# Shaping a minibinder against pyrrolidone-carboxylate peptidase

A glutamine in a loop of the target, pyrrolidone-carboxylate peptidase, touches both helix 2 and helix 3 of a 78-residue minibinder. Around it lie hydrophobic patches and several positively charged side chains. All structures and binding outcomes here are computed predictions, not measurements.

Target sequence: MRIVLLTGFEPFDQDPVNPSWEAVRQLEGVQLADDVQIIARRLPCAFATAGARLAQLIDELHPEMVIATGLGPGRSDISIERVAINVNDARIPDNLGEQPIDTAVAPDGPAAYFTTLPIKAMVRAVRGAGIAASVSQTAGTFVCNQVFYLLQHALAATAVRSGFIHVPYLPEQVTGSQRPSMALETMVAGLHAAVLAAWQTPVDAKEAGGQVS

Starting binder: MSPAERDEERRRRIVLRQTKELLARVRRLKRETTSPKRLREYIMYEIVLEALIADFLEGGTDVGDMEIDLAFLQGQVR

A model of the two together, with the target as the first chain:
């Protein structure tokens, strides 16, 4: 059985749920192909522990693809991230009370890692299912960005494709405000379409512009 | 065109202009820097900003989401 690992985050701040975990947990055990299955796991929302937990999961499961997800406050769509930057700069404390200010995620690491997912194909697939999606150019500088950076850093020398997707709030989390949201069922369908497209699309075989390696 | 639609069109023009201004600033910083570390950072921001503009012009991206990306990138470049 080949594994695609999806992660979501535990609840954070004063929120009783995190939409990323609520959506990703619904995809546990979904078959992408005859011998390909989604495994869903939850990460702590903490700078000190999220990366270590992710590394443990990768070592335990040996996934062929890893897609982490998180809540992107203020986002209106399934936001598929292009780049993680080597900066921790937290405006609020994490779940363990840590608040790094303008420090490196990896002191000796590169300034950024790009996704290795076929993000244009993924956006097209989500939009093809009638669901709002876009490529995002910023994963922020909080725990989500750190997880994305560390994921790409850990897998940089491997053939395992990896990236990050931000999801909006659930409607019940923004009741009485003008903040954008997305229904859970829509979010699950969007993530499923994105993950399936990522699995089905070889990056170098589908590149626009006529360059095939 | 409704007042909401006119406001969105104005916001789209403004955010696109500001993003192009930031890209121009990054390109100047890239040409001027003597730091290899800063050079790599500016090359990365140039690629990201070019992609942001291209993706936005293709359509389907909410103006609010582009405003979030721009504000973040403005803070990172300086």
């Amino acid at each position: 059985m080949r594994i695609v690992l999806l992660t979501g985050f535990e609840p954070f701040d004063q929120d009783p749920v995190n939409p990323s975990w609520e959506a990703v947990r619904q995809l546990e055990g979904v078959q992408l192909a005859d011998d390909v299955q989604i495994i869903a796991r939850r990460l702590p929302c903490a700078f000190a522990t999220a990366g270590a937990r992710l590394a443990q999961l990768i070592d335990e499961l040996h996934p062929e693809m890893v897609i982490a997800t998180g809540l992107g406050p203020g986002r209106s769509d399934i936001s598929i991230e292009r780049v993680a930057i080597n900066v921790n700069d937290a405006r609020i404390p994490d779940n363990l009370g840590e608040q790094p200010i303008d420090t490196a995620v990896a002191p000796d690491g590169p300034a950024a890692y790009f996704t290795t997912l076929p993000i244009k194909a993924m956006v097209r697939a989500v939009r093809g299912a009638g669901i709002a999606a876009s490529v995002s150019q910023t994963a922020g500088t909080f725990v989500c960005n750190q997880v994305f950076y560390l994921l790409q850093h850990a897998l940089a020398a491997t053939a395992v494709r990896s990236g990050f997707i931000h999801v909006p709030y659930l409607p019940e989390q923004v009741t009485g405000s003008q903040r954008p949201s997305m229904a859970l069922e829509t979010m699950v369908a969007g993530l499923h379409a994105a993950v399936l497209a990522a699995w089905q699309t070889p990056v170098d075989a589908k590149e626009a512009g006529g360059q095939v390696s | 065109m409704s007042p909401a639609e006119r406001d969105e069109e104005r916001r789209r023009r403004i955010v696109l202009r500001q993003t192009k201004e930031l890209l121009a600033r990054v390109r100047r910083l890239k040409r001027e820097t003597t730091s290899p570390k800063r050079l790599r950072e500016y090359i990365m921001y140039e690629i990201v900003l070019e992609a942001l503009i291209a993706d936005f012009l293709e359509g389907g991206t909410d103006v609010g989401d582009m405003e979030i990306d721009l504000a973040f990138l403005q803070g990172q470049v300086r």

Each variant carries substitutions in the binder and is compared with the working design, the best so far.

## Helix 3 and its neighbour, helix 2

Problem: In helix 3, binder Gly64 has no steady partner, while Asp65 touches target Arg75 and Ser76, near Asp77. Should G64D/D65A bind worse than the start?

Solution: No, it is predicted to bind better and becomes the working design. Asp64 makes no steady contact, Ala65 only grazes the target, and binder Gly60 gains a backbone hydrogen bond with target Val135. Neither substitution can be credited alone.

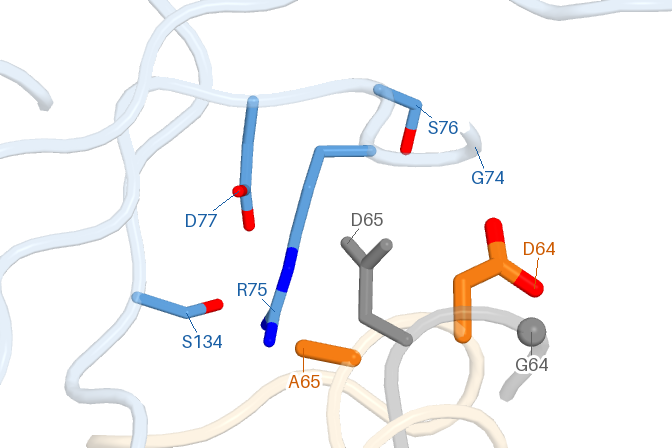
G64D/D65A near target Arg75, Ser76 and Asp77, with old side chains gray, new ones orange and target residues blue. Here and below, any dashes link polar atoms that lie close in one sampled model; some don't hold up in repeat predictions, and the text doesn't count them.

Problem: Binder Ala51, in helix 2, grazes target Arg82 and Gln137; Ile68, in helix 3, rests against target Arg75. Does A51Y/I68F bind more tightly or more loosely?

Solution: Neither, by prediction, so it is set aside. The new rings reach target Phe114 and Gly74 respectively, without evident benefit.

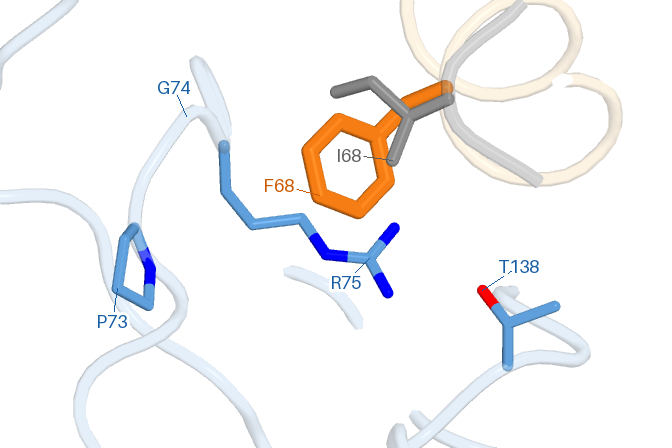
I68F beside target Gly74 and Arg75.

Problem: Does A51Y alone, replacing that lightly touching alanine, make the association less stable?

Solution: Yes, slightly, in the prediction, and it is not kept. Tyr51 lies against target Arg82 and Phe114 and hydrogen-bonds to Gln211, but bonds lost elsewhere may offset this.

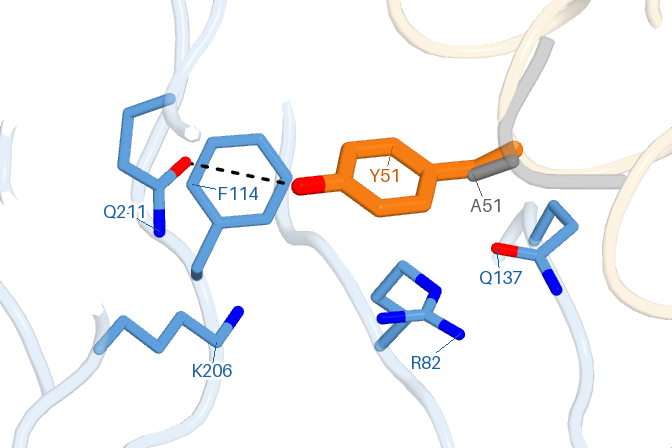
A51Y beside target Arg82, Phe114 and Gln211.

Problem: Binder Ile68 touches target Arg75, while binder Asp69 forms a salt bridge with that arginine and hydrogen-bonds to target Ser136, Gln137 and Thr138. Is I68Q/D69H a gain or a loss?

Solution: Seemingly a large loss in predicted binding, and it is dropped. The binder cannot be placed reliably. Losing the aspartate's polar network is a plausible cause, though not an isolated one.

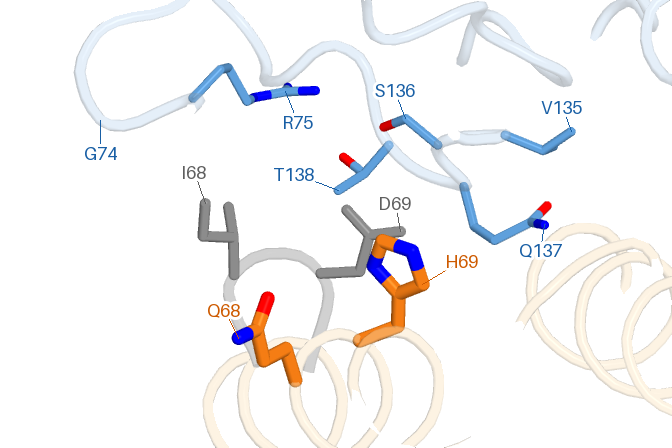
I68Q/D69H near target Arg75, Ser136, Gln137 and Thr138.

Problem: Binder Val48 meets target Val83, and binder Phe72 covers target Thr138, Gly140 and Thr141. Should V48K/F72N bind worse?

Solution: Yes, it is predicted to bind far worse and is discarded. No dependable arrangement emerges, perhaps because both packing residues become polar.

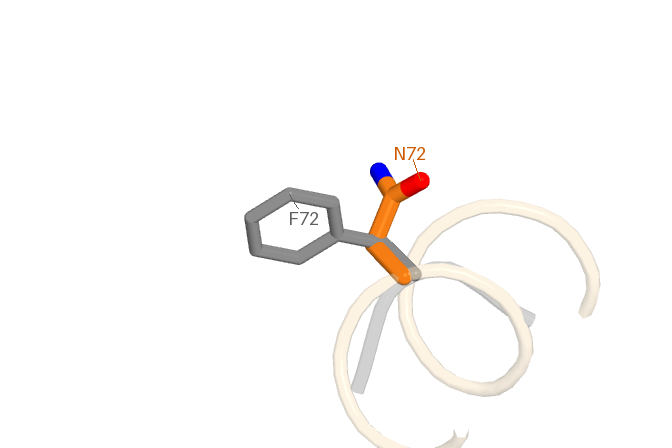
F72N, with the old binder laid onto the new pose.

Problem: D69V/F72V replaces the binder's aspartate and phenylalanine on the target loop around Thr138. Is binding tighter or looser?

Solution: Far looser, as modelled, so it is dropped. Its placement is uncertain; valine presumably replaces neither a carboxylate's bonds nor a ring's broad surface.

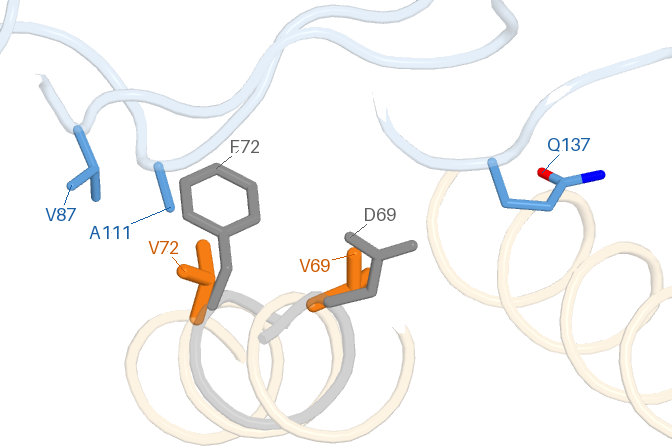
D69V/F72V, with the old binder laid onto the new pose, near target Val87, Ala111 and Gln137.

## The connecting loop and its flanking helices

Problem: Binder Ala51 grazes target Arg82, and the binder's loop residue Gly60 pairs with the backbone of target Val135. Does A51Y/G60L destabilize the association?

Solution: No, the predicted association is far more stable, and both substitutions are kept. Tyr51 meets target Arg82 and Phe114. Leu60 retains the backbone pairing, adds a backbone bond to target Arg127, and nestles against Lys120 and Val135. Since A51Y alone does not help, leucine probably drives the gain by covering nonpolar surface that glycine leaves bare.

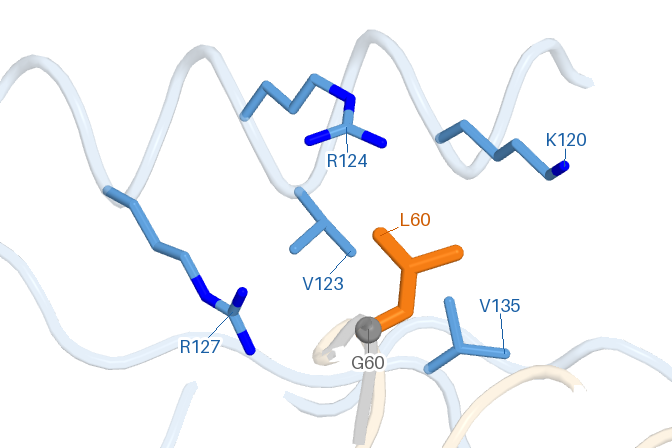
G60L among target Lys120, Val123, Arg124, Arg127 and Val135.

Problem: Binder Asp64 skims target Ser76, and binder Ala65 skims target Arg75, Asp77 and Ser134. Is D64G/A65Q a gain or a loss?

Solution: A predicted gain, carried forward. Gly64 has no steady partner, while Gln65 hydrogen-bonds to target Ser79 and Ser136. These bonds may outweigh the salt bridge lost between binder Asp69 and target Arg75.

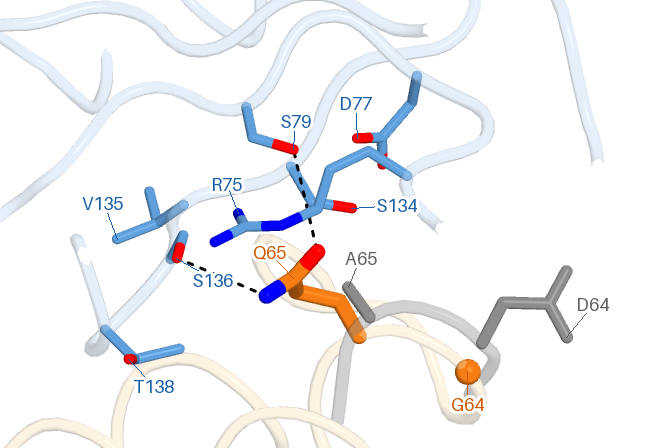
D64G/A65Q near target Ser79, Ser134 and Ser136.

Problem: Binder Leu73, in helix 3, makes no lasting target contact. Should L73Y bind worse?

Solution: No, it is expected to bind better and joins the working design. Tyr73 leans on target Gln137 and hydrogen-bonds to its backbone, suggesting that a longer side chain with a polar tip puts an idle position to use.

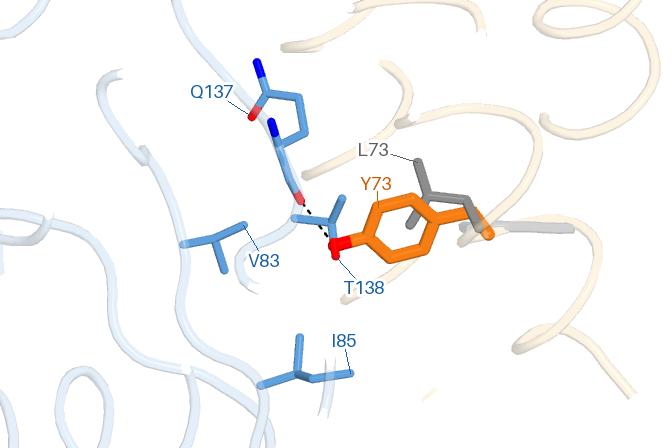
L73Y beside target Ile85 and Gln137.

Problem: Binder Ile43 has no steady partner; binder Asp62 bonds through its backbone to target Ser134, near the like-charged Asp77. Does I43A/D62S make the association less stable?

Solution: No, computed stability is about the same, and it is not kept. Ala43 stays unengaged, while Ser62 hydrogen-bonds to both target residues. Relieving this repulsion apparently offers little.

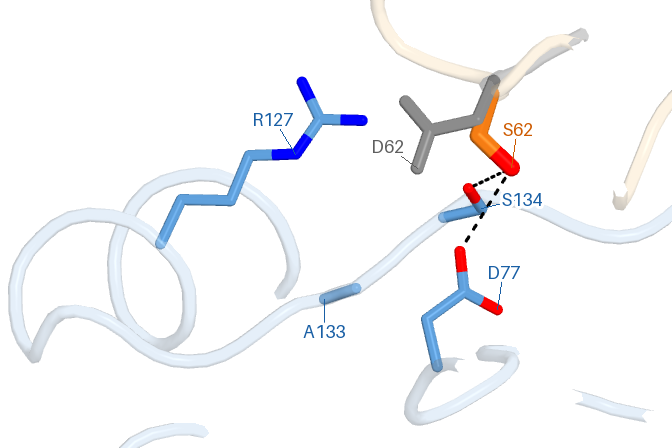
D62S beside target Asp77 and Ser134.

Problem: Binder Thr61 bonds to the backbone of target Val135, and binder Phe72 covers target Ile85, Thr138, Gly140 and Thr141. Is T61D/F72R a gain or a loss?

Solution: A large predicted loss, so it is dropped. Asp61 instead makes a backbone bond to target Arg127, and Arg72 retains only target Thr138 and Thr141. Either the lost bond or the charge on a packing surface could be responsible.

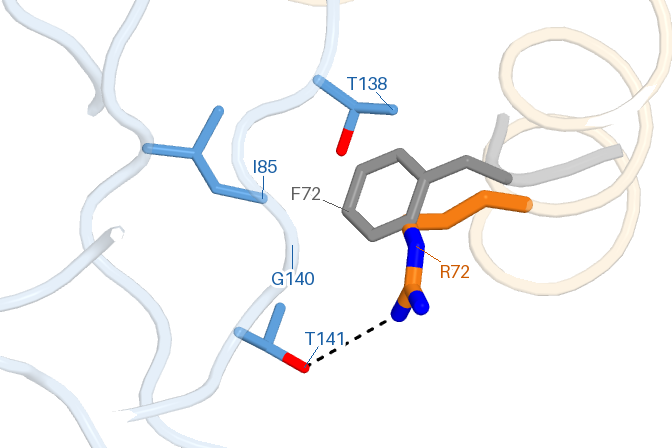
F72R beside target Ile85, Thr138 and Thr141.

## Helix 2 at target Arg82

Problem: Binder Arg40 touches target Ser213, and binder Tyr51 lies against target Arg82 and Phe114. Should R40E/Y51E bind worse?

Solution: No, predicted binding is similar, and the working design stands. Glu40 bonds to the backbone of target Ala111, and Glu51 forms a salt bridge with Arg82, possibly compensating for the lost ring.

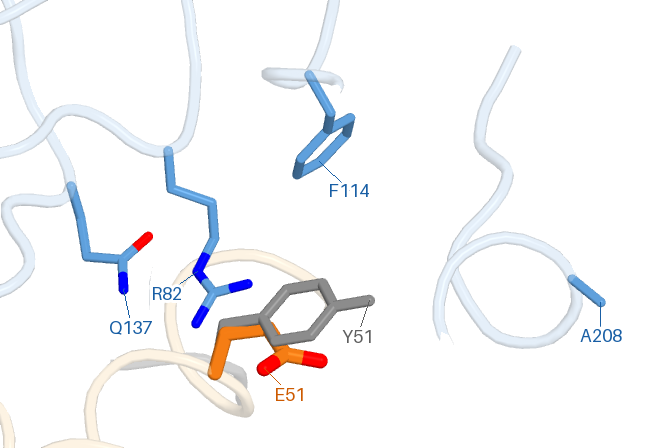
Y51E beside target Arg82 and Phe114.

Problem: Y51F/D62S alters that same ring and the binder aspartate near target Asp77. Is binding tighter or looser?

Solution: Neither, as computed, and it is set aside. Phe51 keeps the ring's partners, and Ser62 again bonds to target Asp77 and Ser134. The tyrosine hydroxyl seems dispensable.

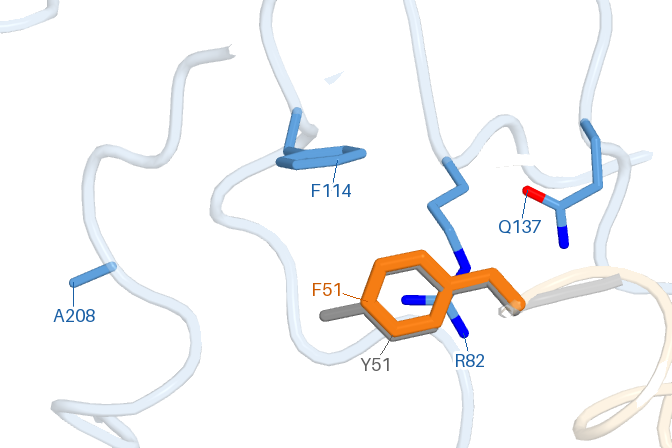
Y51F beside target Arg82 and Phe114.

## The loop against the target helix

Problem: Binder Leu60 now rests on target Lys120, Val123 and Arg124, while binder Thr61 bonds to the backbone of target Val135. Does L60M/T61Y destabilize the association?

Solution: Yes, predicted stability falls, and it is dropped. Met60 packs similarly but loses the backbone bond to target Arg127; Tyr61 trades the Val135 bond for one to target Gln137. The loop may depend on those original bonds.

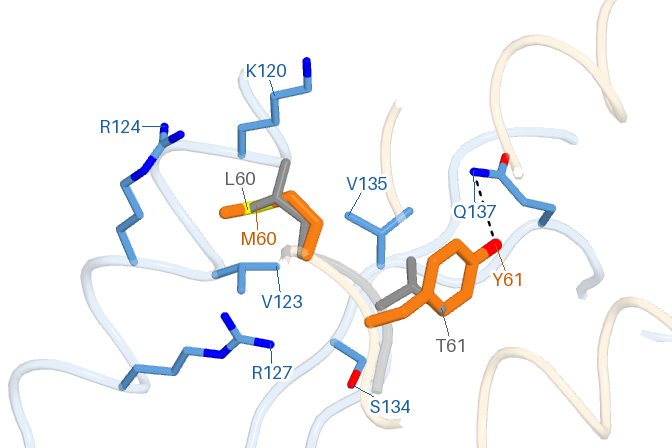
L60M/T61Y near target Lys120, Arg127, Val135 and Gln137.

Problem: Binder Ile47 touches target Phe114, and binder Leu60 sits against the target helix. Is I47Y/L60Y a gain or a loss?

Solution: Seemingly a loss in modelled binding, and it is not kept. Tyr47 leaves Phe114 for target Val212, while Tyr60 keeps the helix contacts and hydrogen-bonds to target Arg124. Either ring may be too bulky.

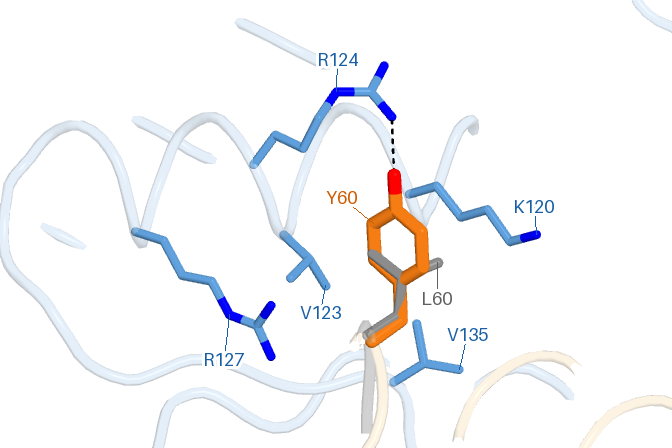
L60Y among target Lys120, Val123 and Arg124.

## The face of helix 3

Problem: Binder Gln65 hydrogen-bonds to target Ser79 and Ser136. Should Q65D bind worse?

Solution: No, it is predicted to bind about as well, and glutamine stays. Asp65 bonds to target Ser79 and Ser134 and pairs with Arg75, perhaps balancing repulsion from target Asp77.

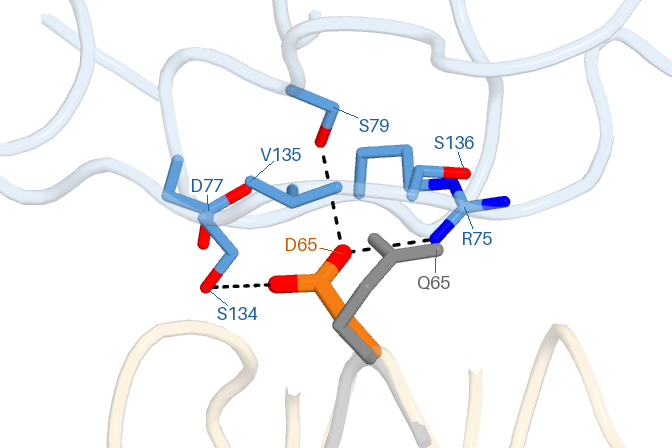
Q65D near target Arg75, Asp77, Ser79 and Ser134.

Problem: F72N removes the binder ring covering target Ile85, Thr138, Gly140 and Thr141. Is binding tighter or looser?

Solution: Looser, by prediction, so phenylalanine stays. Asn72 engages only Thr138, and its hydrogen bond there probably cannot repay the lost packing.

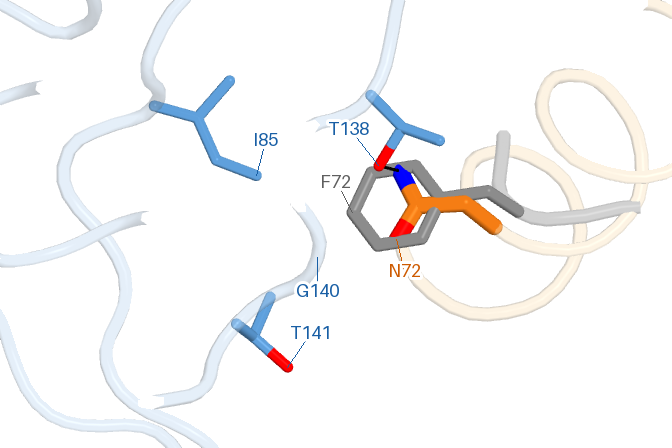
F72N beside target Ile85, Thr138, Gly140 and Thr141.

Problem: Binder Gly59 bonds through its backbone to target Arg127, and binder Tyr73 holds target Gln137. Does G59D/Y73L make the association less stable?

Solution: Yes, computed stability drops, and it is discarded. Asp59 preserves the backbone bond, but Leu73 loses contact. The earlier L73Y result makes the missing tyrosine the likelier cause.

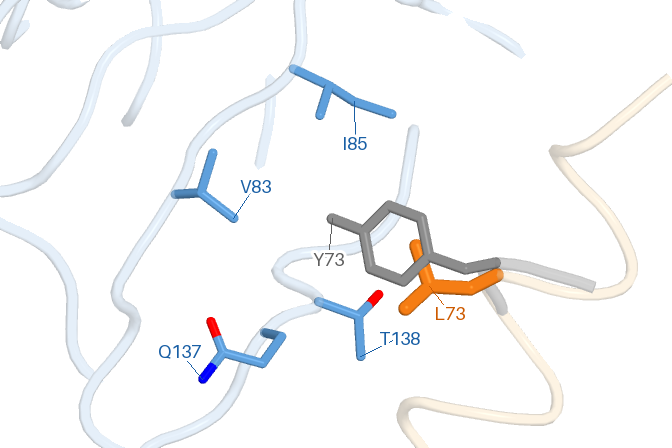
Y73L beside target Ile85 and Gln137.

Problem: F72Y adds a hydroxyl to the binder ring lying over target Ile85 and the Thr138 loop. Is it a gain or a loss?

Solution: A predicted loss, and it is not kept. Tyr72 retains the packing and adds a hydrogen bond to the backbone of target Gly140, so its contacts do not explain the result.

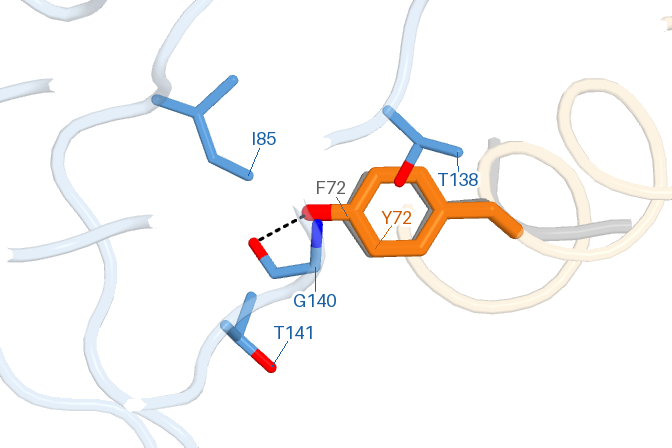
F72Y beside target Ile85, Thr138, Gly140 and Thr141.

## The whole interface

The best design carries A51Y/G60L/D65Q/L73Y and is predicted to bind far better than the start, with a confidently modelled interface.

Final binder: MSPAERDEERRRRIVLRQTKELLARVRRLKRETTSPKRLREYIMYEIVLEYLIADFLEGLTDVGQMEIDLAFYQGQVR

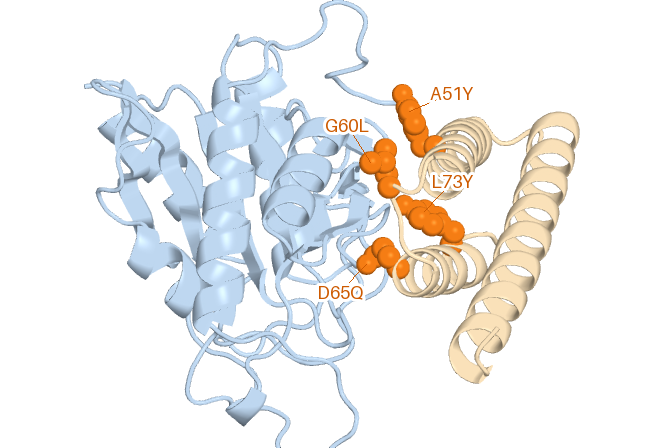
The final complex, with the target pale blue, the binder pale orange and side chains that differ from the start as orange spheres.

The predictions favor leucine at binder position 60, lying against the target helix while its backbone pairs with target Val135. They also favor phenylalanine at 72, covering target Ile85 and the Thr138 loop, and tyrosine at 73, reaching target Gln137. Binder Asp55 and Glu58, never varied, complement the target's positive charges.

Position 65 accepts glutamine or aspartate facing the target's serines, and position 51 appears tolerant. Binder Ile47, Val48, Thr61 and Asp69 seem worth preserving, although the evidence comes only from paired substitutions. Above all, the predictions argue against small, polar or charged replacements at 72, where even an added hydroxyl is unfavorable.